Nanobody design against an Acinetobacter DarT domain-containing protein

Target sequence: MRFPQELLTGIWHTTSIERFNKILETGYILAEPDISDESRWGNSSGSMHYPYVRKLGGISLFDFRYFSPSKYSRQFSLSSWRYFVPVIEKWGTSIWIEIDYESLGNNFIPGNCLVKQWEHEKAWKHTIMPHIEAASMIPISTNLFKRVMISTSEYKKLKLYNF

Starting nanobody: DVQLVESGGGLVQPGGSLRLSCAASESLASISQVAWYRQGPGEQRELVAVISILGNTFYADSVKGRFTISRDNAKNMVYLLMSNLRPEDTAVYYCNRNGEDPWGQGTQVTVSS

Modelled complex:
């Protein structure tokens, strides 16, 4: 099982078809609600898995601009990026939206900066996708979308999504 | 859990200014973001402005340069300063955490000559 080559060099947001349709209707990607850990995580995992980007009120992005899947795998187990980057069999259908991150300016937190901020704050009770997670601290207009891709178990790879 | 209450609406002439207030029921410093939305007669609710916990601001194109969102954590307040108001800005204005239920009652802004 190999890293999706279509994602390399880009900044991406992933979402469901249902959420993508809402994004098209409203014109924006919006941040997830900030809710209490008890209200959201009423499971055994608790607050330890509450994402750092969500704590900041940001929108989680994948920063693959300088990403090397082979180098990442040598530093971590083969499955480490697989826990963060959905594969078709595990995640079902997903939409991948390439973002014009340069238009976000100072509201974009690059992946190398986000992990350093997380470490500096000692935010250990909040999860991060180290070195691959970036953030937008503002809503992302659909005008900033570049390529939109879809992955399904049926296709077994990313395809351009016509919408 | 967290309640946001809008106030400061009213009747104003075109070109006028108005400041809306959003009072939070608990510490604003723990609220990751607050947004202003508006809904005109017969229209869908639309995003106006957002302020993040880090102080990042976002404005819809229709209000950019005319409206200013700010937060005062000491007072648990978020403000929307509206300047150079136009009849098209007439709407019920809501503050909300992420554009999801529940919504407050809003505050009416009417721009009329």
């Amino acid at each position: 099982m190999r890293f999706p080559q279509e994602l390399l060099t880009g900044i991406w947001h992933t979402t469901s078809i249902e959420r993508f349709n809402k994004i098209l209707e409203t014109g924006y990607i919006l941040a997830e609600p900030d809710i209490s850990d008890e209200s959201r995580w009423g499971n055994s995992s608790g607050s330890m898995h509450y994402p750092y980007v969500r704590k900041l009120g940001g929108i989680s992005l994948f920063d693959f601009r300088y990403f090397s899947p082979s180098k990442y795998s040598r530093q971590f187990s083969l499955s480490s990026w697989r826990y963060f980057v959905p594969v078709i069999e595990k995640w079902g259908t997903s939409i991948w939206i390439e973002i014009d991150y340069e238009s976000l300016g100072n509201n974009f937190i690059p992946g190398n900066c986000l992990v350093k901020q997380w470490e500096h704050e000692k935010a250990w009770k909040h999860t991060i996708m180290p070195h691959i997670e970036a953030a937008s601290m503002i809503p992302i207009s659909t005008n900033l979308f570049k390529r939109v891709m879809i992955s399904t178990s049926e296709y077994k790879k990313l395809k351009l999504y016509n919408f | 859990d967290v309640q946001l209450v809008e106030s400061g609406g009213g009747l104003v002439q075109p070109g006028g200014s108005l400041r809306l207030s959003c009072a939070a029921s608990e510490s604003l410093a723990s609220i990751s973001q607050v947004a202003w939305y508006r809904q005109g007669p017969g229209e869908q609710r639309e995003l106006v402005a957002v302020i993040s916990i880090l102080g990042n601001t976002f404005y819809a194109d229709s209000v950019k340069g005319r409206f200013t969102i700010s937060r005062d954590n000491a007072k648990n307040m978020v403000y929307l300063l509206m300047s150079n108001l136009r009849p098209e800005d007439t709407a019920v204005y809501y503050c909300n955490r992420n554009g999801e239920d529940p919504w407050g009652q809003g505050t009416q802004v009417t721009v009329s000559s």

The site comprised target Lys22 and Arg54 to Leu56 in helices, plus loop residues including Tyr28, Pro33, Asp34, Gly57, Asn107 and Met137 to Pro139. Numbering is sequential along each chain rather than by an antibody scheme, and residues belong to the nanobody unless called the target's. All structures and binding changes were computed from modelled interfaces, not measured. The starting nanobody was the first lead.

Mutant 1. Once p.Ser32Thr, p.Gln33Glu and p.Ser52Gly were in the sequence, predicted affinity was far lower. In CDR1, Ser32 had packed against target Asp34 and Gln33 had hydrogen-bonded to the target Gly57 backbone, while Ser52 in CDR2 had grazed target Met137. Glutamate lacks glutamine's amide donor, which may have mattered, but the mutant could not be placed reliably and no single mutation could be blamed.

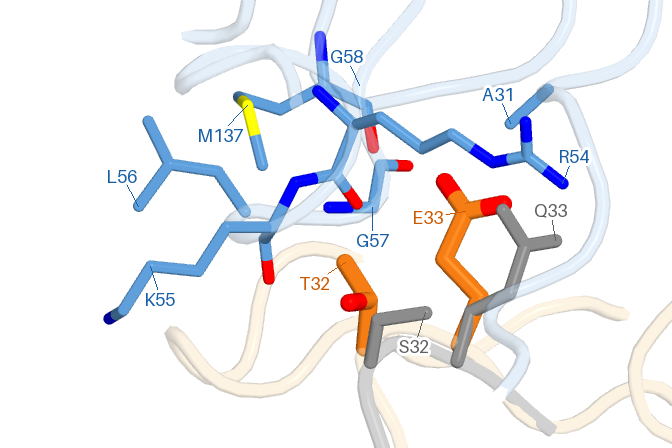
p.Ser32Thr and p.Gln33Glu laid onto the earlier pose near target Lys55 and Gly57, with old side chains gray, new ones orange and target residues blue. The close-ups each come from a single predicted structure, whose polar contacts are dashed; the discussion ignores those that don't recur across predictions.

Mutant 2. For the binder carrying p.Ser32Asn, p.Ile53Phe and p.Arg97Gln, modelled association was strongly disfavored relative to the current lead. Ile53 in CDR2 had rested on target Leu56, and Arg97 in CDR3 had formed a salt bridge and a backbone hydrogen bond with target Asp34. Neutral glutamine cannot form that bridge, though the larger side chains at 32 and 53 could also explain why no dependable complex emerged.

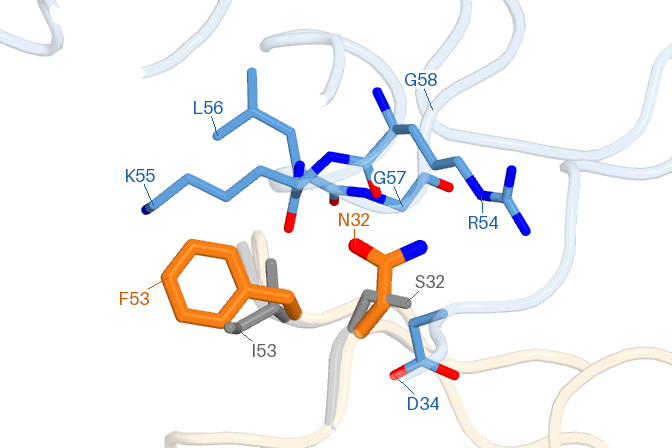
p.Ser32Asn and p.Ile53Phe laid onto the earlier pose near target Asp34 and Leu56.

Mutant 3. Benchmarked against the current lead, the p.Phe58Tyr, p.Arg97Thr mutant ranked about equally for predicted binding and was not kept. Phe58 in CDR2 had packed against target Tyr28, Ile138 and Pro139. The nanobody now docked differently, with Tyr58 against target Glu98 and Arg147, and Thr97 brushing target Leu160 instead of pairing with target Asp34. The tie therefore did not show that the original interface tolerated either mutation.

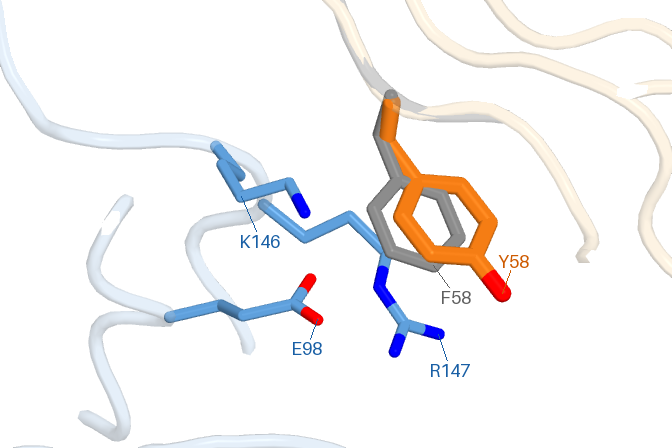
p.Phe58Tyr near target Glu98 and Arg147, with the old binder laid onto the new pose.

Mutant 4. Versus the current lead, the p.Gly99Ser, p.Asp101Gly mutant was predicted to be the stronger binder, and it became the lead. Neither CDR3 position had touched the target consistently, and afterwards only Ser99 grazed target Leu30. The Gln33 hydrogen bond and the packing of Glu100 on target Pro33 were both lost, so the contacts did not explain the gain.

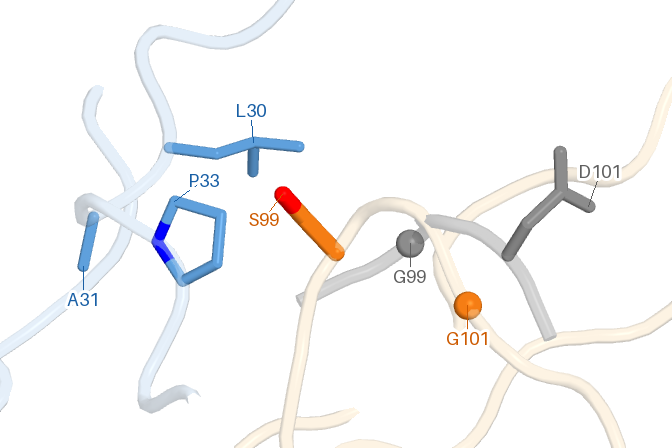
p.Gly99Ser and p.Asp101Gly with target Leu30, Ala31 and Pro33.

Mutant 5. Together, p.Ser30Asn and p.Asn56Tyr left predicted complex formation about unaffected and were not carried forward. Position 30 in CDR1 lost its faint contact with target Asp34. In CDR2, Tyr56 packed against target Asn107 and Met137 as Asn56 had, but without the hydrogen bond to the former. Ser32 gained packing on target Lys55 while Leu54 lost it on target Met137, so gains and losses may have cancelled.

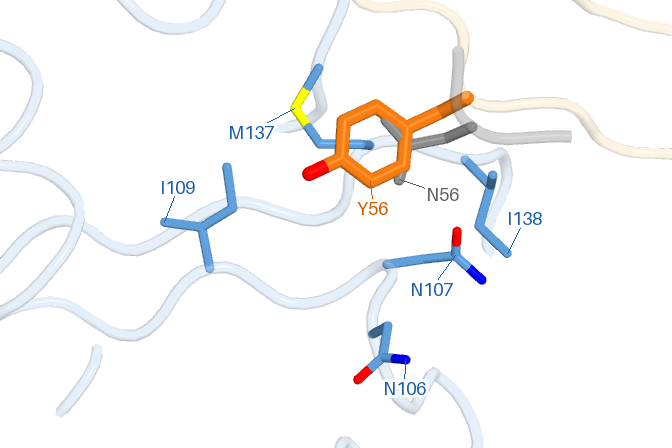
p.Asn56Tyr beside target Asn107 and Met137.

Mutant 6. The computed affinity of the p.Val50Ile, p.Ile53Ser, p.Leu54Phe mutant came out far behind the current lead, with no trustworthy placement. The original CDR2 side chains had made nonpolar contacts with target Pro139, Leu56 and Met137, respectively. Serine may have offered too little surface at 53, or the bulkier residues at 50 and 54 may have fitted poorly.

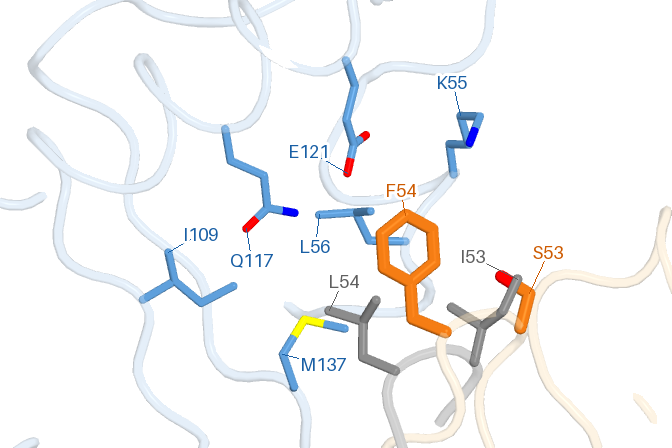
p.Leu54Phe and p.Ile53Ser near target Leu56 and Met137.

Mutant 7. With p.Phe58Leu alone, predicted affinity fell sharply and the binding geometry became uncertain. Leucine is also hydrophobic, which suggested that the patch of target Tyr28, Ile138 and Pro139 depended on the size and flat face of the phenyl ring.

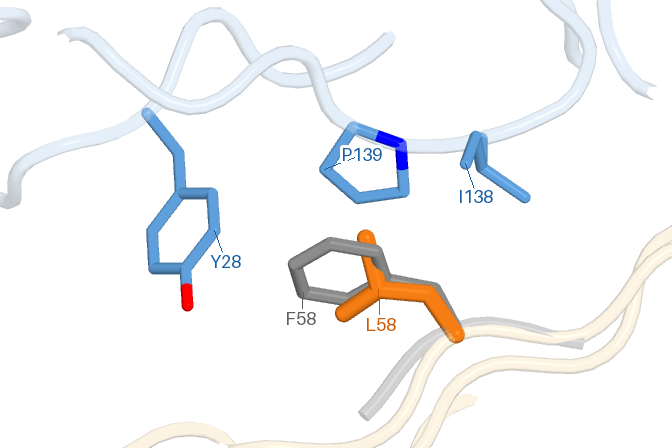
p.Phe58Leu beside target Tyr28, Ile138 and Pro139.

Mutant 8. For the binder carrying p.Asn56Thr, modelled association was heavily disfavored, and no reliable complex was found. Asn56 had hydrogen-bonded to target Asn107 and packed against it and target Met137. Tyrosine had given up that bond in mutant 5 without a net penalty, so threonine's short, β-branched shape was the likelier problem.

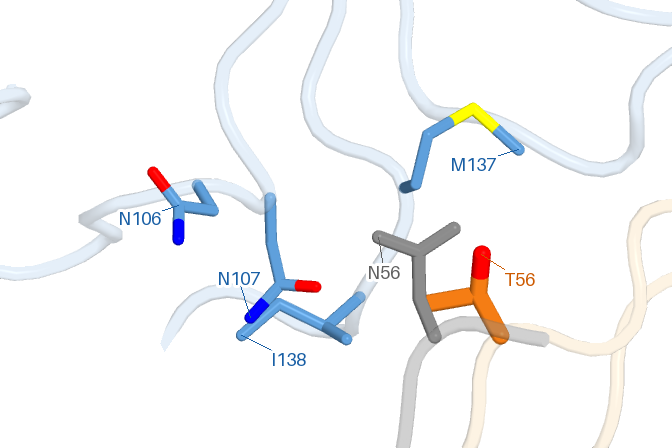
p.Asn56Thr near target Asn107 and Met137.

Mutant 9. Benchmarked against the current lead, the p.Ser30Asn, p.Ser52Asn, p.Thr57Ile mutant ranked higher for predicted binding and replaced it. Where Ser52 had only grazed target Met137, the longer Asn52 hydrogen-bonded to that residue's backbone. Positions 30 and 57 stayed in marginal contact with target Asp34 and Ile138, respectively, and Asn56 stopped packing on target Asn107. The new bond was a plausible source of the gain, although it was not tested alone.

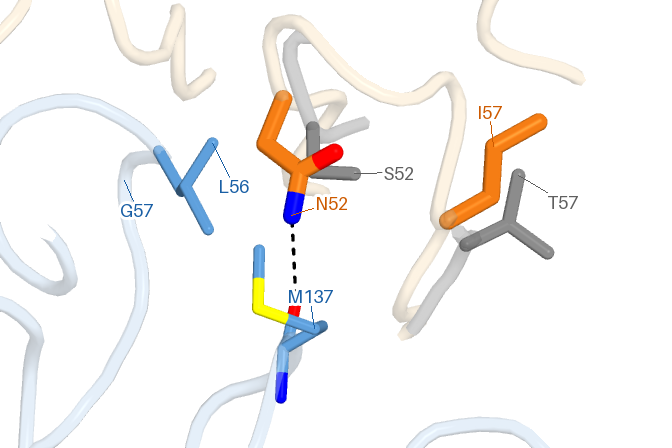
p.Ser52Asn and p.Thr57Ile with target Leu56, Gly57 and Met137.

Mutant 10. Versus the current lead, the p.Ser32Ile mutant was predicted to be a much weaker binder, without a credible docking position. By now Ser32 packed on target Asp34, bonded to it through its own backbone, and hydrogen-bonded to the backbones of target Arg54 and Lys55. Isoleucine, larger and lacking a hydroxyl, probably suited this close polar setting poorly.

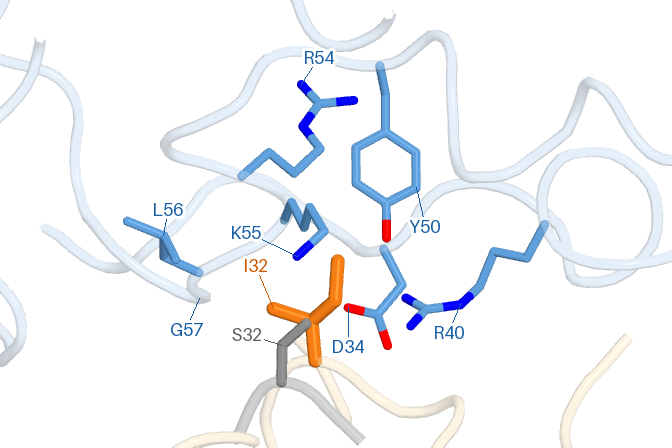
p.Ser32Ile among target Asp34, Arg54 and Lys55.

Mutant 11. The combination of p.Ser32Thr, p.Leu54Met and p.Asn56Tyr favored complex formation in the prediction, and all three were carried forward. Thr32 packed on target Asp34 and Lys55 without serine's hydrogen bonds, suggesting that size had mattered more than those bonds in mutant 10. Flexible Met54 kept leucine's contacts with target Leu56 and Met137. Tyr56 stayed against target Met137 and traded the hydrogen bond to target Asn107 for packing, while Asn52 gained a bond to the target Leu56 backbone. The credit could not be divided, but threonine at 32, also present in mutant 1, was evidently acceptable in this background.

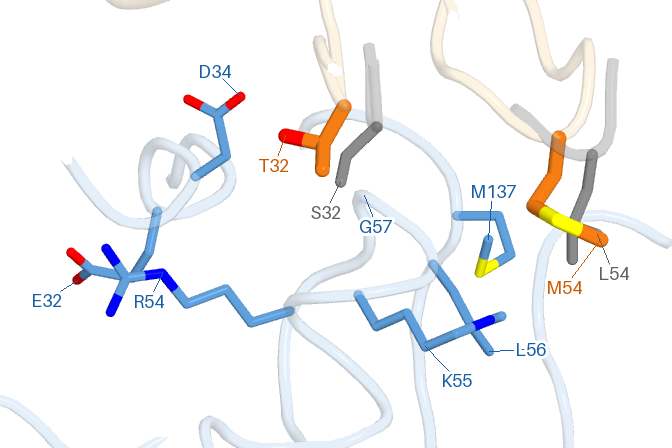
p.Ser32Thr and p.Leu54Met near target Asp34, Lys55, Leu56 and Met137.

Mutant 12. The computed affinity of the p.Val50Thr mutant came out ahead, making it the current lead. Threonine resembles valine with a hydroxyl in place of one methyl, and it kept the packing on target Pro139. Nearby, Asn52 gained packing on target Gly57. With no hydrogen bond to the target seen for Thr50, the benefit may have come from a subtle settling of CDR2.

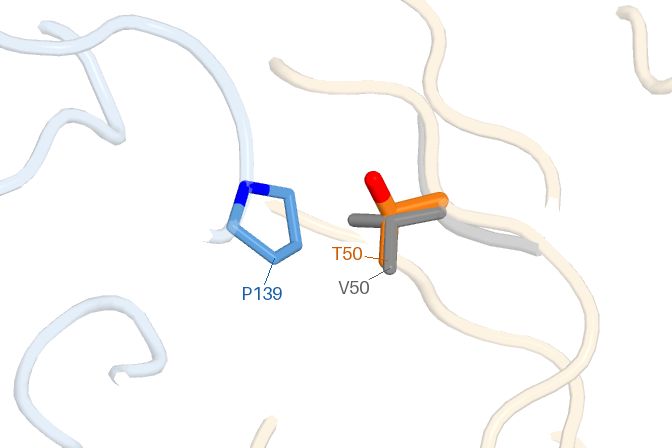
p.Val50Thr against target Pro139.

Mutant 13. Once p.Arg97Tyr was introduced, predicted affinity was far lower. The salt bridge to target Asp34 disappeared, and tyrosine found no lasting contact in its place. This single mutation suggested that the pose relied on the charge pair, since the only replacement of Arg97 to hold level, in mutant 3, had docked differently.

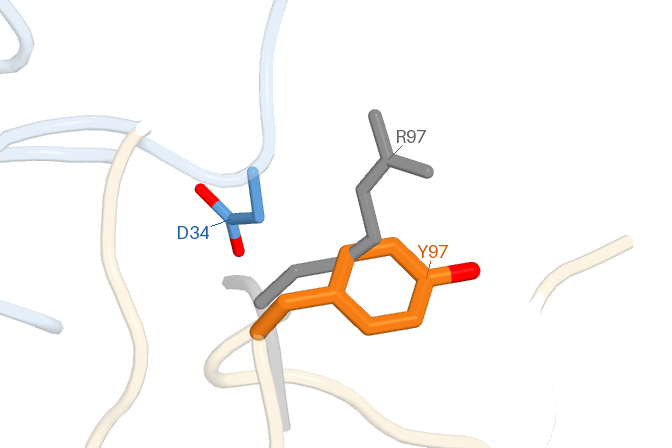
p.Arg97Tyr and target Asp34.

Mutant 14. For the binder carrying p.Gln33Ile and p.Phe58Val, modelled association was strongly disfavored, and the placement was unreliable. Gln33 had by then only skimmed target Ala31 and Gly57, whereas Phe58 still covered target Tyr28, Ile138 and Pro139. Given mutant 7, losing the ring was the likelier cause, though Ile33 may have contributed.

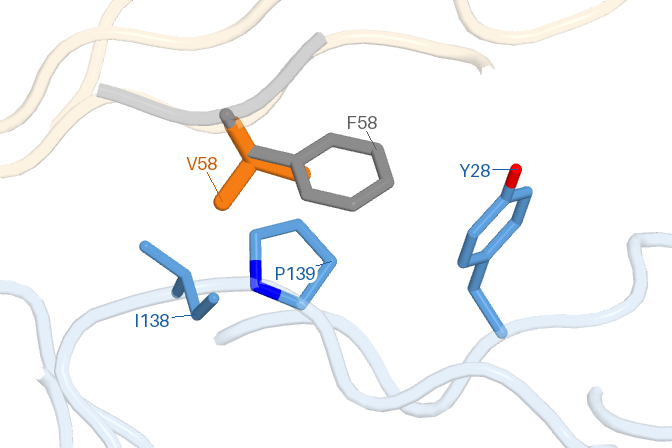
p.Phe58Val laid onto the earlier pose beside target Tyr28, Ile138 and Pro139.

Mutant 15. Benchmarked against the current lead, the p.Thr32Ile, p.Asn98Ser, p.Glu100Asp mutant ranked far lower for predicted binding and gave no convincing complex. Thr32 had packed on target Lys55, while in CDR3 Asn98 had packed on target Pro33 and Glu100 had grazed target Lys22. Isoleucine at 32 had been damaging alone in mutant 10, so the cost of shortening the two CDR3 side chains remained unknown.

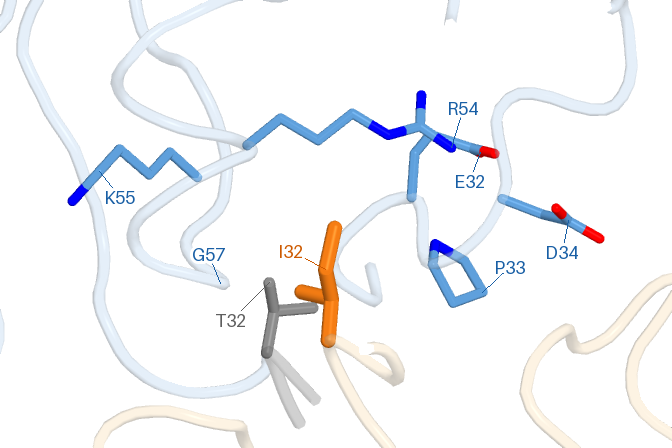
p.Thr32Ile near target Asp34, Arg54 and Lys55.

Mutant 12 was the best design overall, predicted to bind far better than the start, with a confidently modelled interface. It carried p.Ser30Asn, p.Ser32Thr, p.Val50Thr, p.Ser52Asn, p.Leu54Met, p.Asn56Tyr, p.Thr57Ile, p.Gly99Ser and p.Asp101Gly.

Final nanobody: DVQLVESGGGLVQPGGSLRLSCAASESLANITQVAWYRQGPGEQRELVATINIMGYIFYADSVKGRFTISRDNAKNMVYLLMSNLRPEDTAVYYCNRNSEGPWGQGTQVTVSS

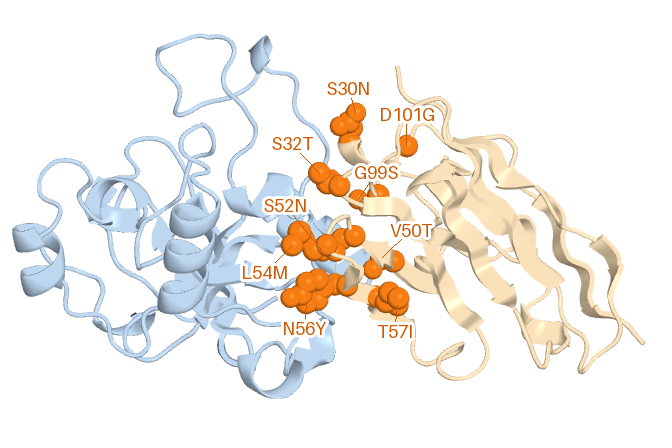
The whole final complex, with the target pale blue, the binder pale orange and side chains that differ from the start as orange spheres.

The predictions favored an interface carried mainly by CDR2. Phe58 supplied an aromatic ring for target Tyr28, Ile138 and Pro139, supported by framework Leu47 and a compact threonine at 50. The amide at Asn52 suited the target backbone, hydrogen-bonding at target Leu56, Gly57 and Met137. Nonpolar Ile53 and Met54 covered target Leu56, and Met54 also met target Met137. Position 56 accepted asparagine or tyrosine against target Asn107 and Met137.

Outside CDR2, the predictions favored positively charged Arg97 opposite target Asp34 and a small serine or threonine at 32 beside target Lys55, with Asn98 resting on target Pro33. They argued against isoleucine at 32, threonine at 56, smaller aliphatic residues at 58 and loss of the charge at 97.